The target was the Sm domain of mouse Gem-associated protein 7.

Target sequence: RYLRSLLAMVGHPVSFTLHEGVHVTAQFGATDLDVANFYVSQLQTPIGVQAEALLRCSDIISYSFKL

Starting binder sequence: SNELHANFDLADYSEEEIEEFMRVNLNRYAKMAKRIRARPSKSNLEILRRMQESIRRMERRFPSLIKILKKEFRRAKRAVKRAIKKIESQ

In silico complex, binder last:
Amino acid sequence: RYLRSLLAMVGHPVSFTLHEGVHVTAQFGATDLDVANFYVSQLQTPIGVQAEALLRCSDIISYSFKL
Amino acid sequence: SNELHANFDLADYSEEEIEEFMRVNLNRYAKMAKRIRARPSKSNLEILRRMQESIRRMERRFPSLIKILKKEFRRAKRAVKRAIKKIESQ
């Protein structure tokens, strides 16, 4: 059940695989009703860290979360 | 940890499940907006404007939940509006 899985991710580390082989990690904060956007914190990218960030679902190939 | 697929269809969920989903996300919007307001940056305006749109979509899609989640909606709307105003005043 994907809704409960999304709720379980709140406040936990999540890894994203973006296009062009780019891998990033962040703390999962929130999403929206249609899961079009992911609102994250401490987004760690190859070029730096963003304290608050928005990732669009269309930019994400896959994601996973860690406990 | 497990990989999570975003195969999401609201028709598969009860109103109680949708209420909890919205409650959690509205509270998280408020928390994130407060962090943004504490360290205002114009680069974060898009985040806040997308939160406003998400809140409007929740109200349009599930109007029956507006009264049930009145405090959560008010808190999230206020926090997002205050953060936008803080950034625009910089």

All structures and outcomes here were computed, so the rankings reflect predicted interface scores and not measured affinities.

## Candidate 1

N2M+L4V+Y29L ranked slightly worse than the starting binder, which remained the working design. In the binder's N-terminal loop, Met2 and Val4 formed backbone hydrogen bonds with target Phe65 and Tyr63, respectively. In helix 1, Leu29 still lay against target Ala30 and Tyr39 but lacked the hydroxyl through which Tyr29 had bonded to the target's Thr31 backbone. That loss may have outweighed the loop's gains, although the replacements were not separated.

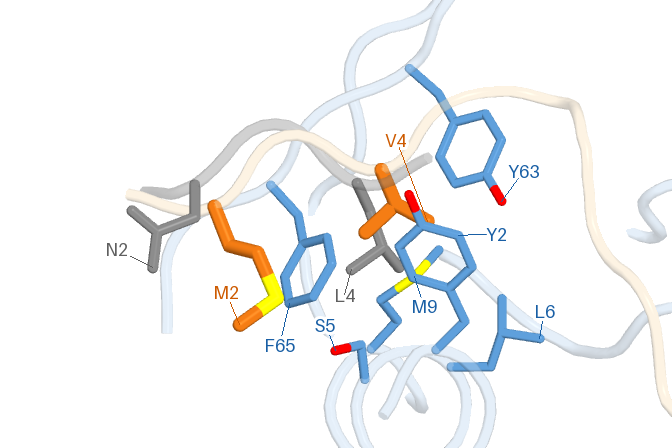
L4V and N2M near target Tyr2, Ser5, Tyr63 and Phe65, with old side chains gray, new ones orange and target residues blue. Dashes in these pictures mark polar contacts in a single prediction; some don't hold up in repeat predictions, and the text doesn't count them.

## Candidate 2

The predicted effect of E3I+M32F+R50Q was negative. Loop residue Ile3 gained contact with target Tyr2 and Tyr63, and Phe32 in helix 1 reached target Val40. However, neighboring binder Arg35 lost its salt bridge to target Glu52. In helix 2, Gln50 removed a positive charge near target Arg56 but gave up a backbone hydrogen bond to target Tyr39. No single replacement could be blamed.

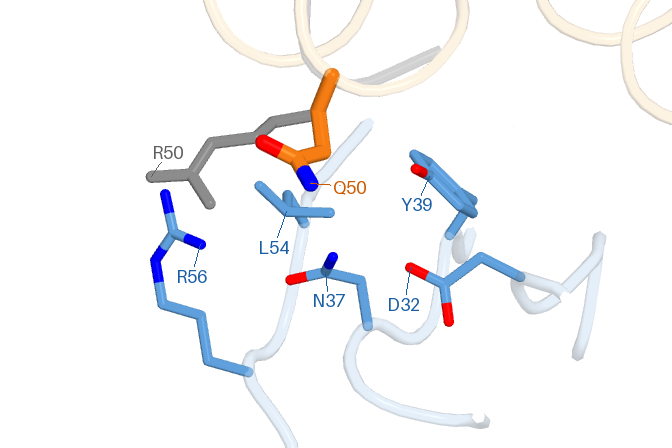
R50Q beside target Asn37, Tyr39, Leu54 and Arg56.

## Candidate 3

N25M+S43R+F62Y ranked better and became the working design. In helix 1, Asn25 had hydrogen-bonded to the target's Thr31 backbone, whereas Met25 rested against target Ala30 and Thr31. Arg43 in helix 2 only grazed target Gln50, and loop residue Tyr62 preserved the contact with target Leu33. A flexible nonpolar side chain at position 25 plausibly suited this patch, but its contribution was not isolated.

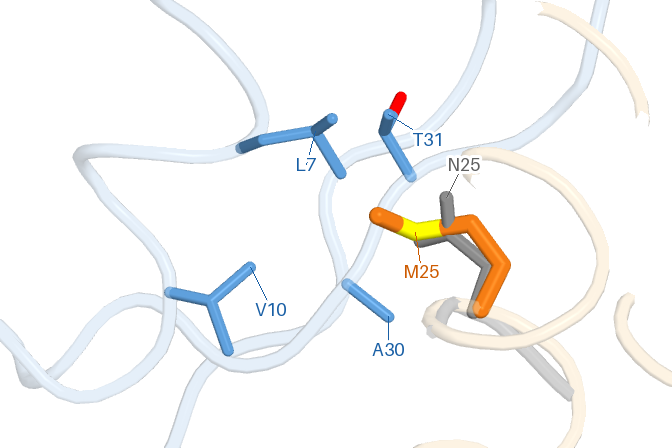
N25M among target Leu7, Val10, Ala30 and Thr31.

## Candidate 4

L4P+M22L+R50E left the ranking essentially unchanged and was not retained. Binder Arg50 had placed a positive charge beside target Arg56, and Glu50 turned this into a salt bridge while adding a hydrogen bond to target Asn37. Meanwhile, Pro4 lost most of the loop's packing against target Phe38 and Tyr63, and Leu22 in helix 1 scarcely reached target Leu33. Improved charge pairing and poorer packing may have cancelled.

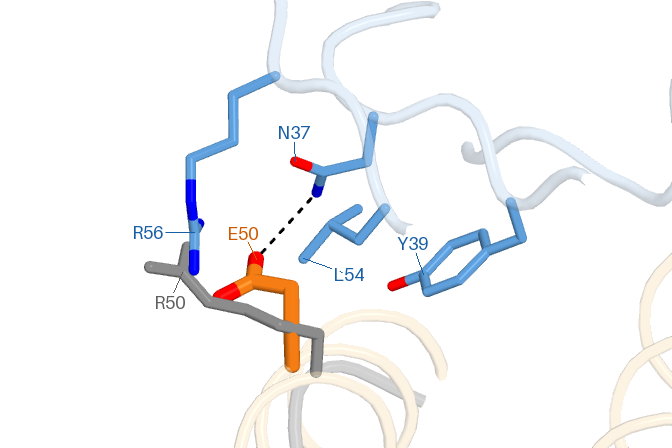
R50E with target Asn37, Tyr39, Leu54 and Arg56.

## Candidate 5

M25Q+Y29M+R43N was probably inferior by the score and was set aside. Binder Gln25 exchanged methionine's packing for a hydrogen bond to the target's Thr31 backbone. Binder Met29 retained contact with target Tyr39 but lost both the Ala30 contact and tyrosine's bond to Thr31, while binder Asn43 had no consistent partner. Thinner coverage of target Ala30 was one possible explanation.

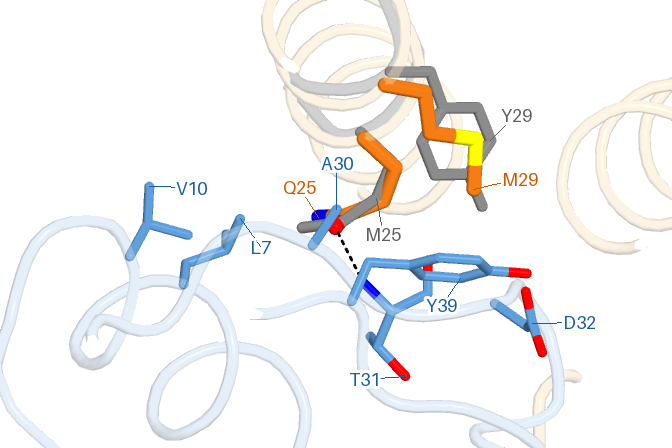
Y29M and M25Q near target Ala30, Thr31 and Tyr39.

## Candidate 6

L4P+M32A+M51L ranked worse than the working design. This time binder Pro4 lay along target Ile60 through Tyr63, and Leu51 in helix 2 maintained contact with target Tyr39. The short Ala32 no longer reached target Tyr39 or Glu52, and binder Tyr29 also lost its packing against that tyrosine. The decline may have reflected looser packing around the target's ring.

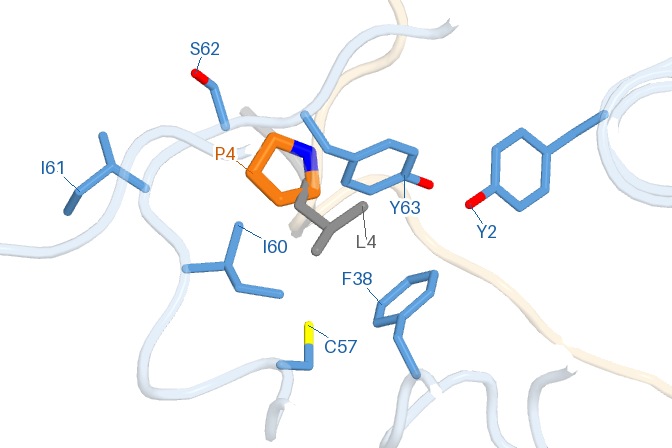
L4P near target Phe38, Ile60, Ile61, Ser62 and Tyr63.

## Candidate 7

The predicted effect of E46N was neutral, and Glu46 stayed. This helix 2 glutamate had touched target Leu54 and formed a salt bridge with target Arg56, whereas Asn46 merely brushed the leucine. Either the bridge contributed little or new contacts compensated, including a hydrogen bond from binder Arg43 to target Gln50.

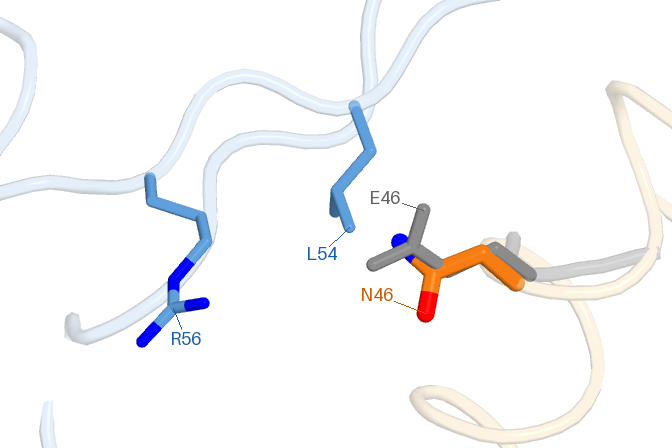
E46N beside target Leu54 and Arg56.

## Candidate 8

F21S+M32W+S54L ranked far worse. The binder could not be placed reliably on the target, so its new contacts were unknown. In the working design, Phe21 of helix 1 had filled a largely hydrophobic site formed by target Leu3, Leu6, Leu7 and Thr31 through Leu33, which a small polar serine would be expected to leave unfilled. Bulky Trp32, replacing a methionine against target Tyr39, or Leu54, replacing a marginally engaged helix 2 serine, could also have contributed.

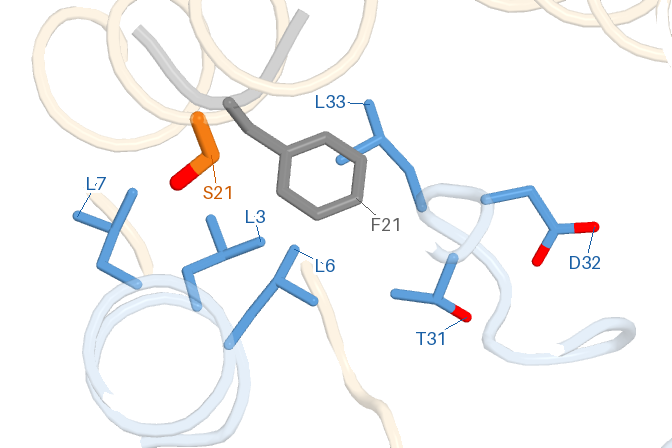
F21S with target Leu3, Leu6, Leu7, Thr31, Asp32 and Leu33.

## Candidate 9

R35N ranked level with the working design and was not adopted. Shortening and neutralizing this helix 1 side chain removed its salt bridge to target Glu52, and the bridge between binder Glu46 and target Arg56 also disappeared. These charge pairs therefore seemed dispensable, although new hydrogen bonds from the binder's N-terminal loop may have masked a cost.

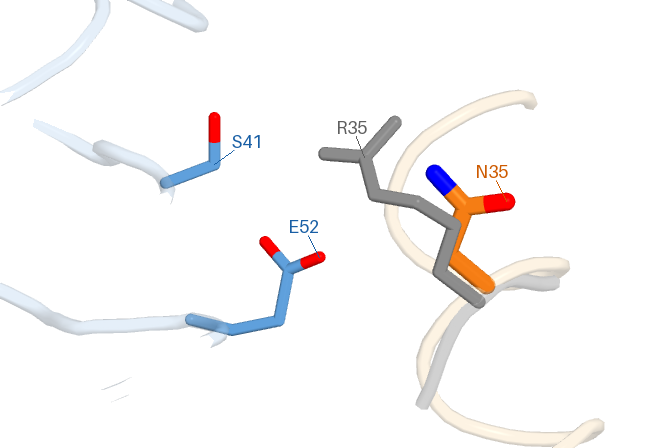
R35N near target Ser41 and Glu52.

## Candidate 10

F8D was superior by the score and was carried forward. Loop residue Phe8 had nestled against target Tyr2, Leu3 and Val35, yet Asp8 made no persistent contact. Elsewhere, binder Ser54 gained packing and a hydrogen bond with target Asp32, and the backbone of binder Met51 bonded to target Tyr39. The local contacts did not explain the gain, though releasing the loop may have allowed helix 2 to settle differently.

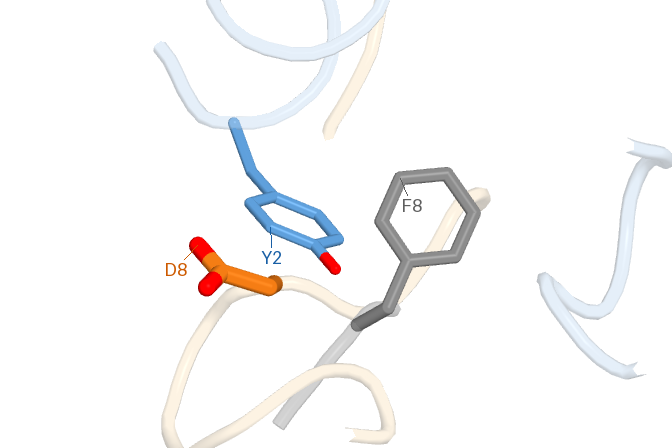
F8D near target Tyr2, with the old binder superimposed on the new pose.

## Candidate 11

D8F+D9N+A11S made no appreciable difference to the ranking, so the working design stood. Restored Phe8 contacted target Tyr2, Leu3, Leu6 and Val35, while loop positions 9 and 11 remained disengaged. The helix 2 contacts gained with F8D disappeared. Reversing that replacement might have been expected to lower the ranking, and the contacts did not reveal why this combination held level.

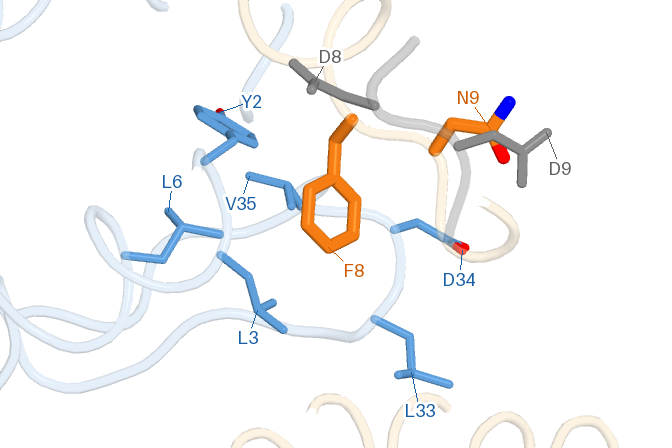
D8F and D9N near target Tyr2, Leu3, Leu6 and Val35, with the old binder overlaid on the new pose.

## Candidate 12

M32H+N44Y+S54N had a negative predicted effect. Binder His32 hydrogen-bonded to target Glu52 but lost methionine's packing against that residue and Tyr39. In helix 2, Tyr44 remained peripheral, and Asn54 exchanged serine's hydrogen bonds to target Asp32 and Tyr39 for one to the Leu33 backbone. Binder Arg50 also lost its backbone bond to target Tyr39, suggesting a cumulative cost around that ring.

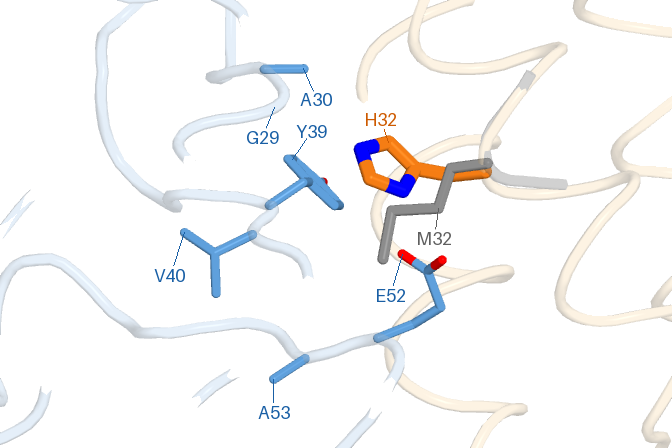
M32H among target Ala30, Tyr39, Val40 and Glu52.

## Candidate 13

D8F+R50E+R57K ranked about the same and was not kept. Binder Glu50 again paired with target Arg56 and Asn37, though it also approached the like charge of target Asp32. Lys57 in helix 2 preserved the salt bridge to target Asp34. Binder Phe8 regained its hydrophobic contacts, while binder Phe21 lost those with target Leu6 and Leu7, so gains and losses may have balanced.

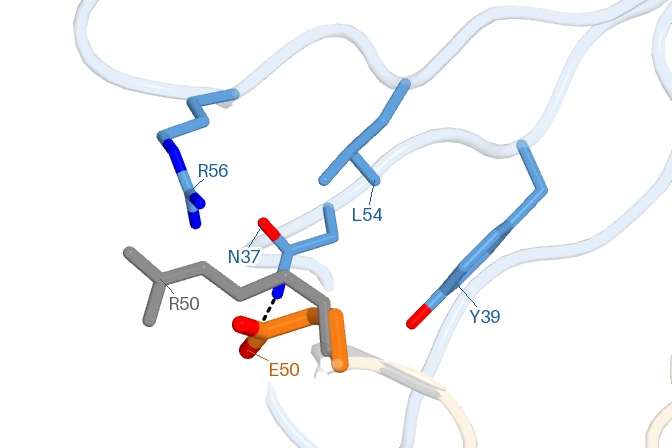
R50E alongside target Asn37, Tyr39, Leu54 and Arg56.

## Candidate 14

With R57I, the predicted effect was negligible, and Arg57 was retained. The nonpolar isoleucine could not form the salt bridge to target Asp34 and only skimmed that residue and Leu33. As at binder positions 35 and 46, removing a charge pair carried no evident penalty, perhaps because water competes well for charged groups at a protein's surface.

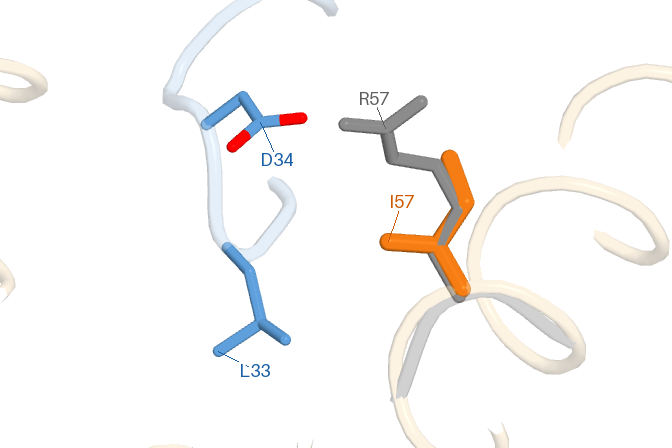
R57I beside target Leu33 and Asp34.

## Candidate 15

F21Y+R35K+R43L was far inferior by the score. Binder Tyr21 hydrogen-bonded to target Thr31 and the Asp32 backbone, but its packing shrank to target Leu3 and Leu33. Binder Lys35 let go of target Glu52, as did binder Met32 and Ile36, and Leu43 made only glancing contacts. Because losing Arg35 alone had been tolerated, a hydroxyl disturbing the hydrophobic site was a plausible cause, though not an isolated one.

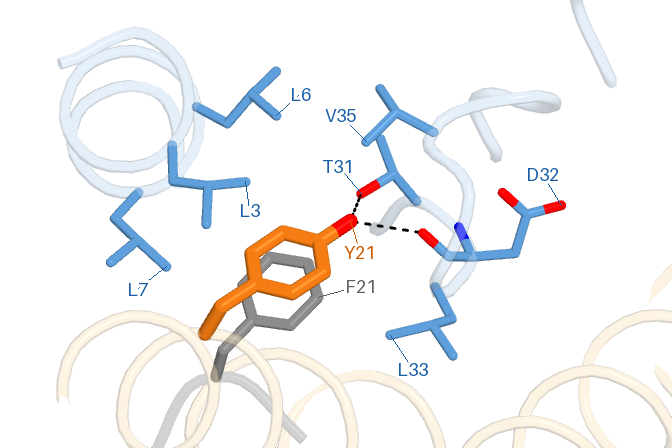
F21Y among target Leu3, Leu6, Leu7, Thr31, Asp32 and Leu33.

## Candidate 16

N2F+V24I+R35H ranked worse. Binder position 2 moved from target Tyr63 to Ser5 and Phe65, pairing with the latter's backbone. Ile24 in helix 1 kept valine's contact with target Leu7, while His35 lost the salt bridge to target Glu52. Binder Phe21 and Met32 also shed contacts with target Leu6 and Glu52, respectively. As in candidate 1, added loop contacts apparently failed to offset losses along helix 1.

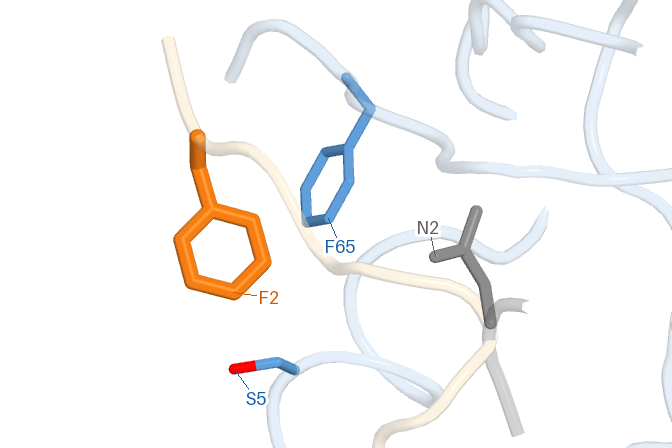
N2F near target Ser5 and Phe65, with the old binder superimposed on the new pose.

## Candidate 17

The predicted effect of E3P+R50E+M51L was slightly positive, making this the working design. Loop residue Pro3 reached target Cys57, whereas Glu3 had lacked a stable partner. Binder Glu50 bonded to target Asn37 and Arg56, Leu51 preserved methionine's interactions with target Tyr39, and binder Arg57 lost its bridge to target Asp34. R50E had already appeared in two neutral combinations, so the small gain could not be assigned to charge reversal alone.

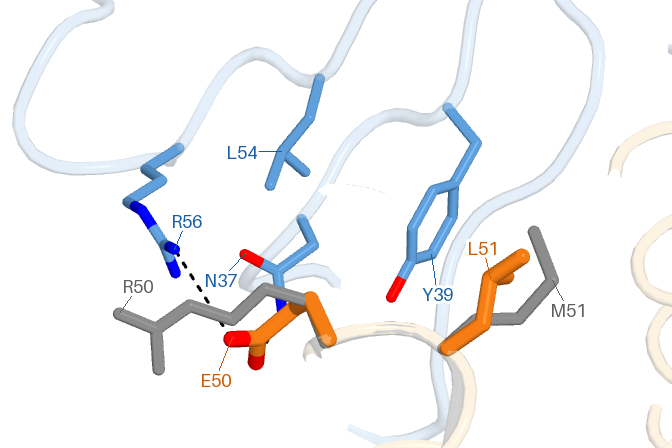
R50E and M51L with target Asn37, Tyr39, Leu54 and Arg56.

## Candidate 18

E50W ranked far worse. The tryptophan spread onto target Thr31 and Asp32 and hydrogen-bonded to the latter, but the salt bridge to target Arg56 and the hydrogen bonds to target Asn37 and Tyr39 were lost. The binder's N-terminal contacts also shifted. Since arginine had been tolerated here without that bridge, the large penalty probably involved the rigid, bulky ring as well as the missing charge.

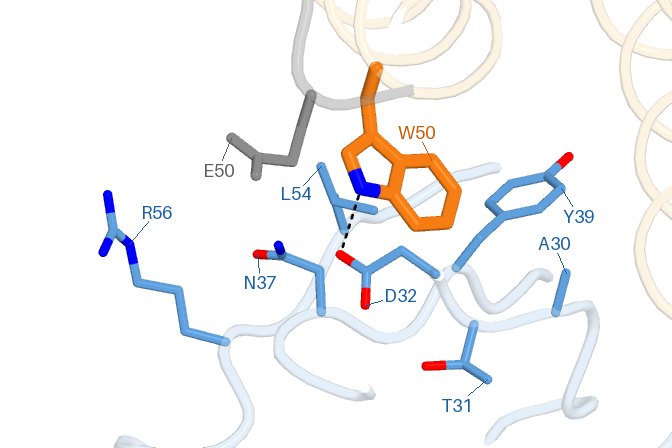
E50W among target Thr31, Asp32, Asn37, Tyr39, Leu54 and Arg56.

## Candidate 19

R28T was roughly equivalent by the score and was not carried forward. In helix 1, Thr28 retained arginine's packing on target Gly29 and the hydrogen bond to its backbone, while exchanging contact with target Val10 for Ala30. Binder Val24 picked up the Val10 contact. A short hydrogen-bond donor thus appeared sufficient here.

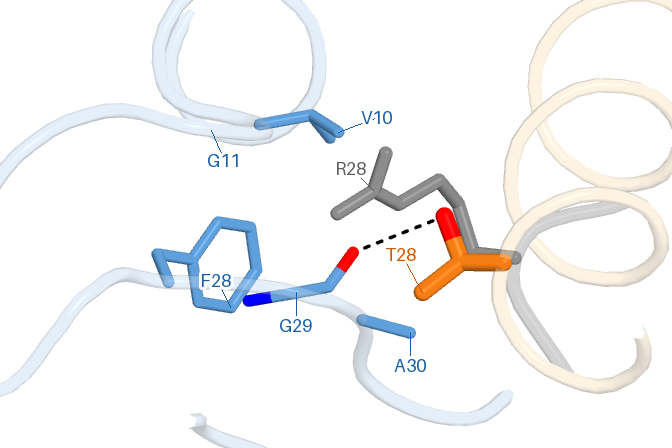
R28T near target Val10, Gly29 and Ala30.

## Final design

Candidate 17 was the best design overall. It carried E3P+F8D+N25M+S43R+R50E+M51L+F62Y, ranked far better than the starting binder and had a confidently predicted interface.

Final binder sequence: SNPLHANDDLADYSEEEIEEFMRVMLNRYAKMAKRIRARPSKRNLEILRELQESIRRMERRYPSLIKILKKEFRRAKRAVKRAIKKIESQ

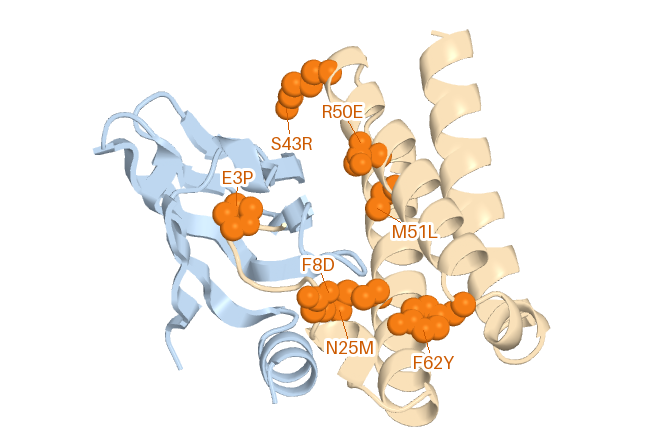
The whole final complex, with the target pale blue, the binder pale orange and side chains that differ from the start shown as orange spheres.

## What the predictions favored

The predictions favored close, largely nonpolar packing along binder helix 1. Phe21 supplied an aromatic ring among target Leu3, Leu7 and Leu33, Met25 covered target Ala30 and Thr31, and Tyr29 combined packing with a hydrogen bond to the target's Thr31 backbone. Flexible Met32 lay against target Tyr39 and Glu52. Every candidate that replaced Phe21, Tyr29 or Met32 ranked worse or probably worse, although each also carried other replacements.

On helix 2, the preferred design placed aliphatic Ile47 and Leu51 against target Tyr39, with small Ser54 hydrogen-bonding to it. Glutamate at binder position 50 complemented target Asn37 and Arg56, though candidates introducing it gained slightly at most. In the N-terminal loop, aspartate outranked phenylalanine at position 8 in the only direct comparison, and extra loop contacts were a poor guide to rank. The charged side chains at binder positions 28, 35, 46 and 57 could each be replaced with little predicted effect.

The clearest replacement to avoid was tryptophan at binder position 50. With less certainty, the predictions also disfavored serine or tyrosine at 21, aliphatic side chains at 29, and very small or ring-bearing side chains at 32.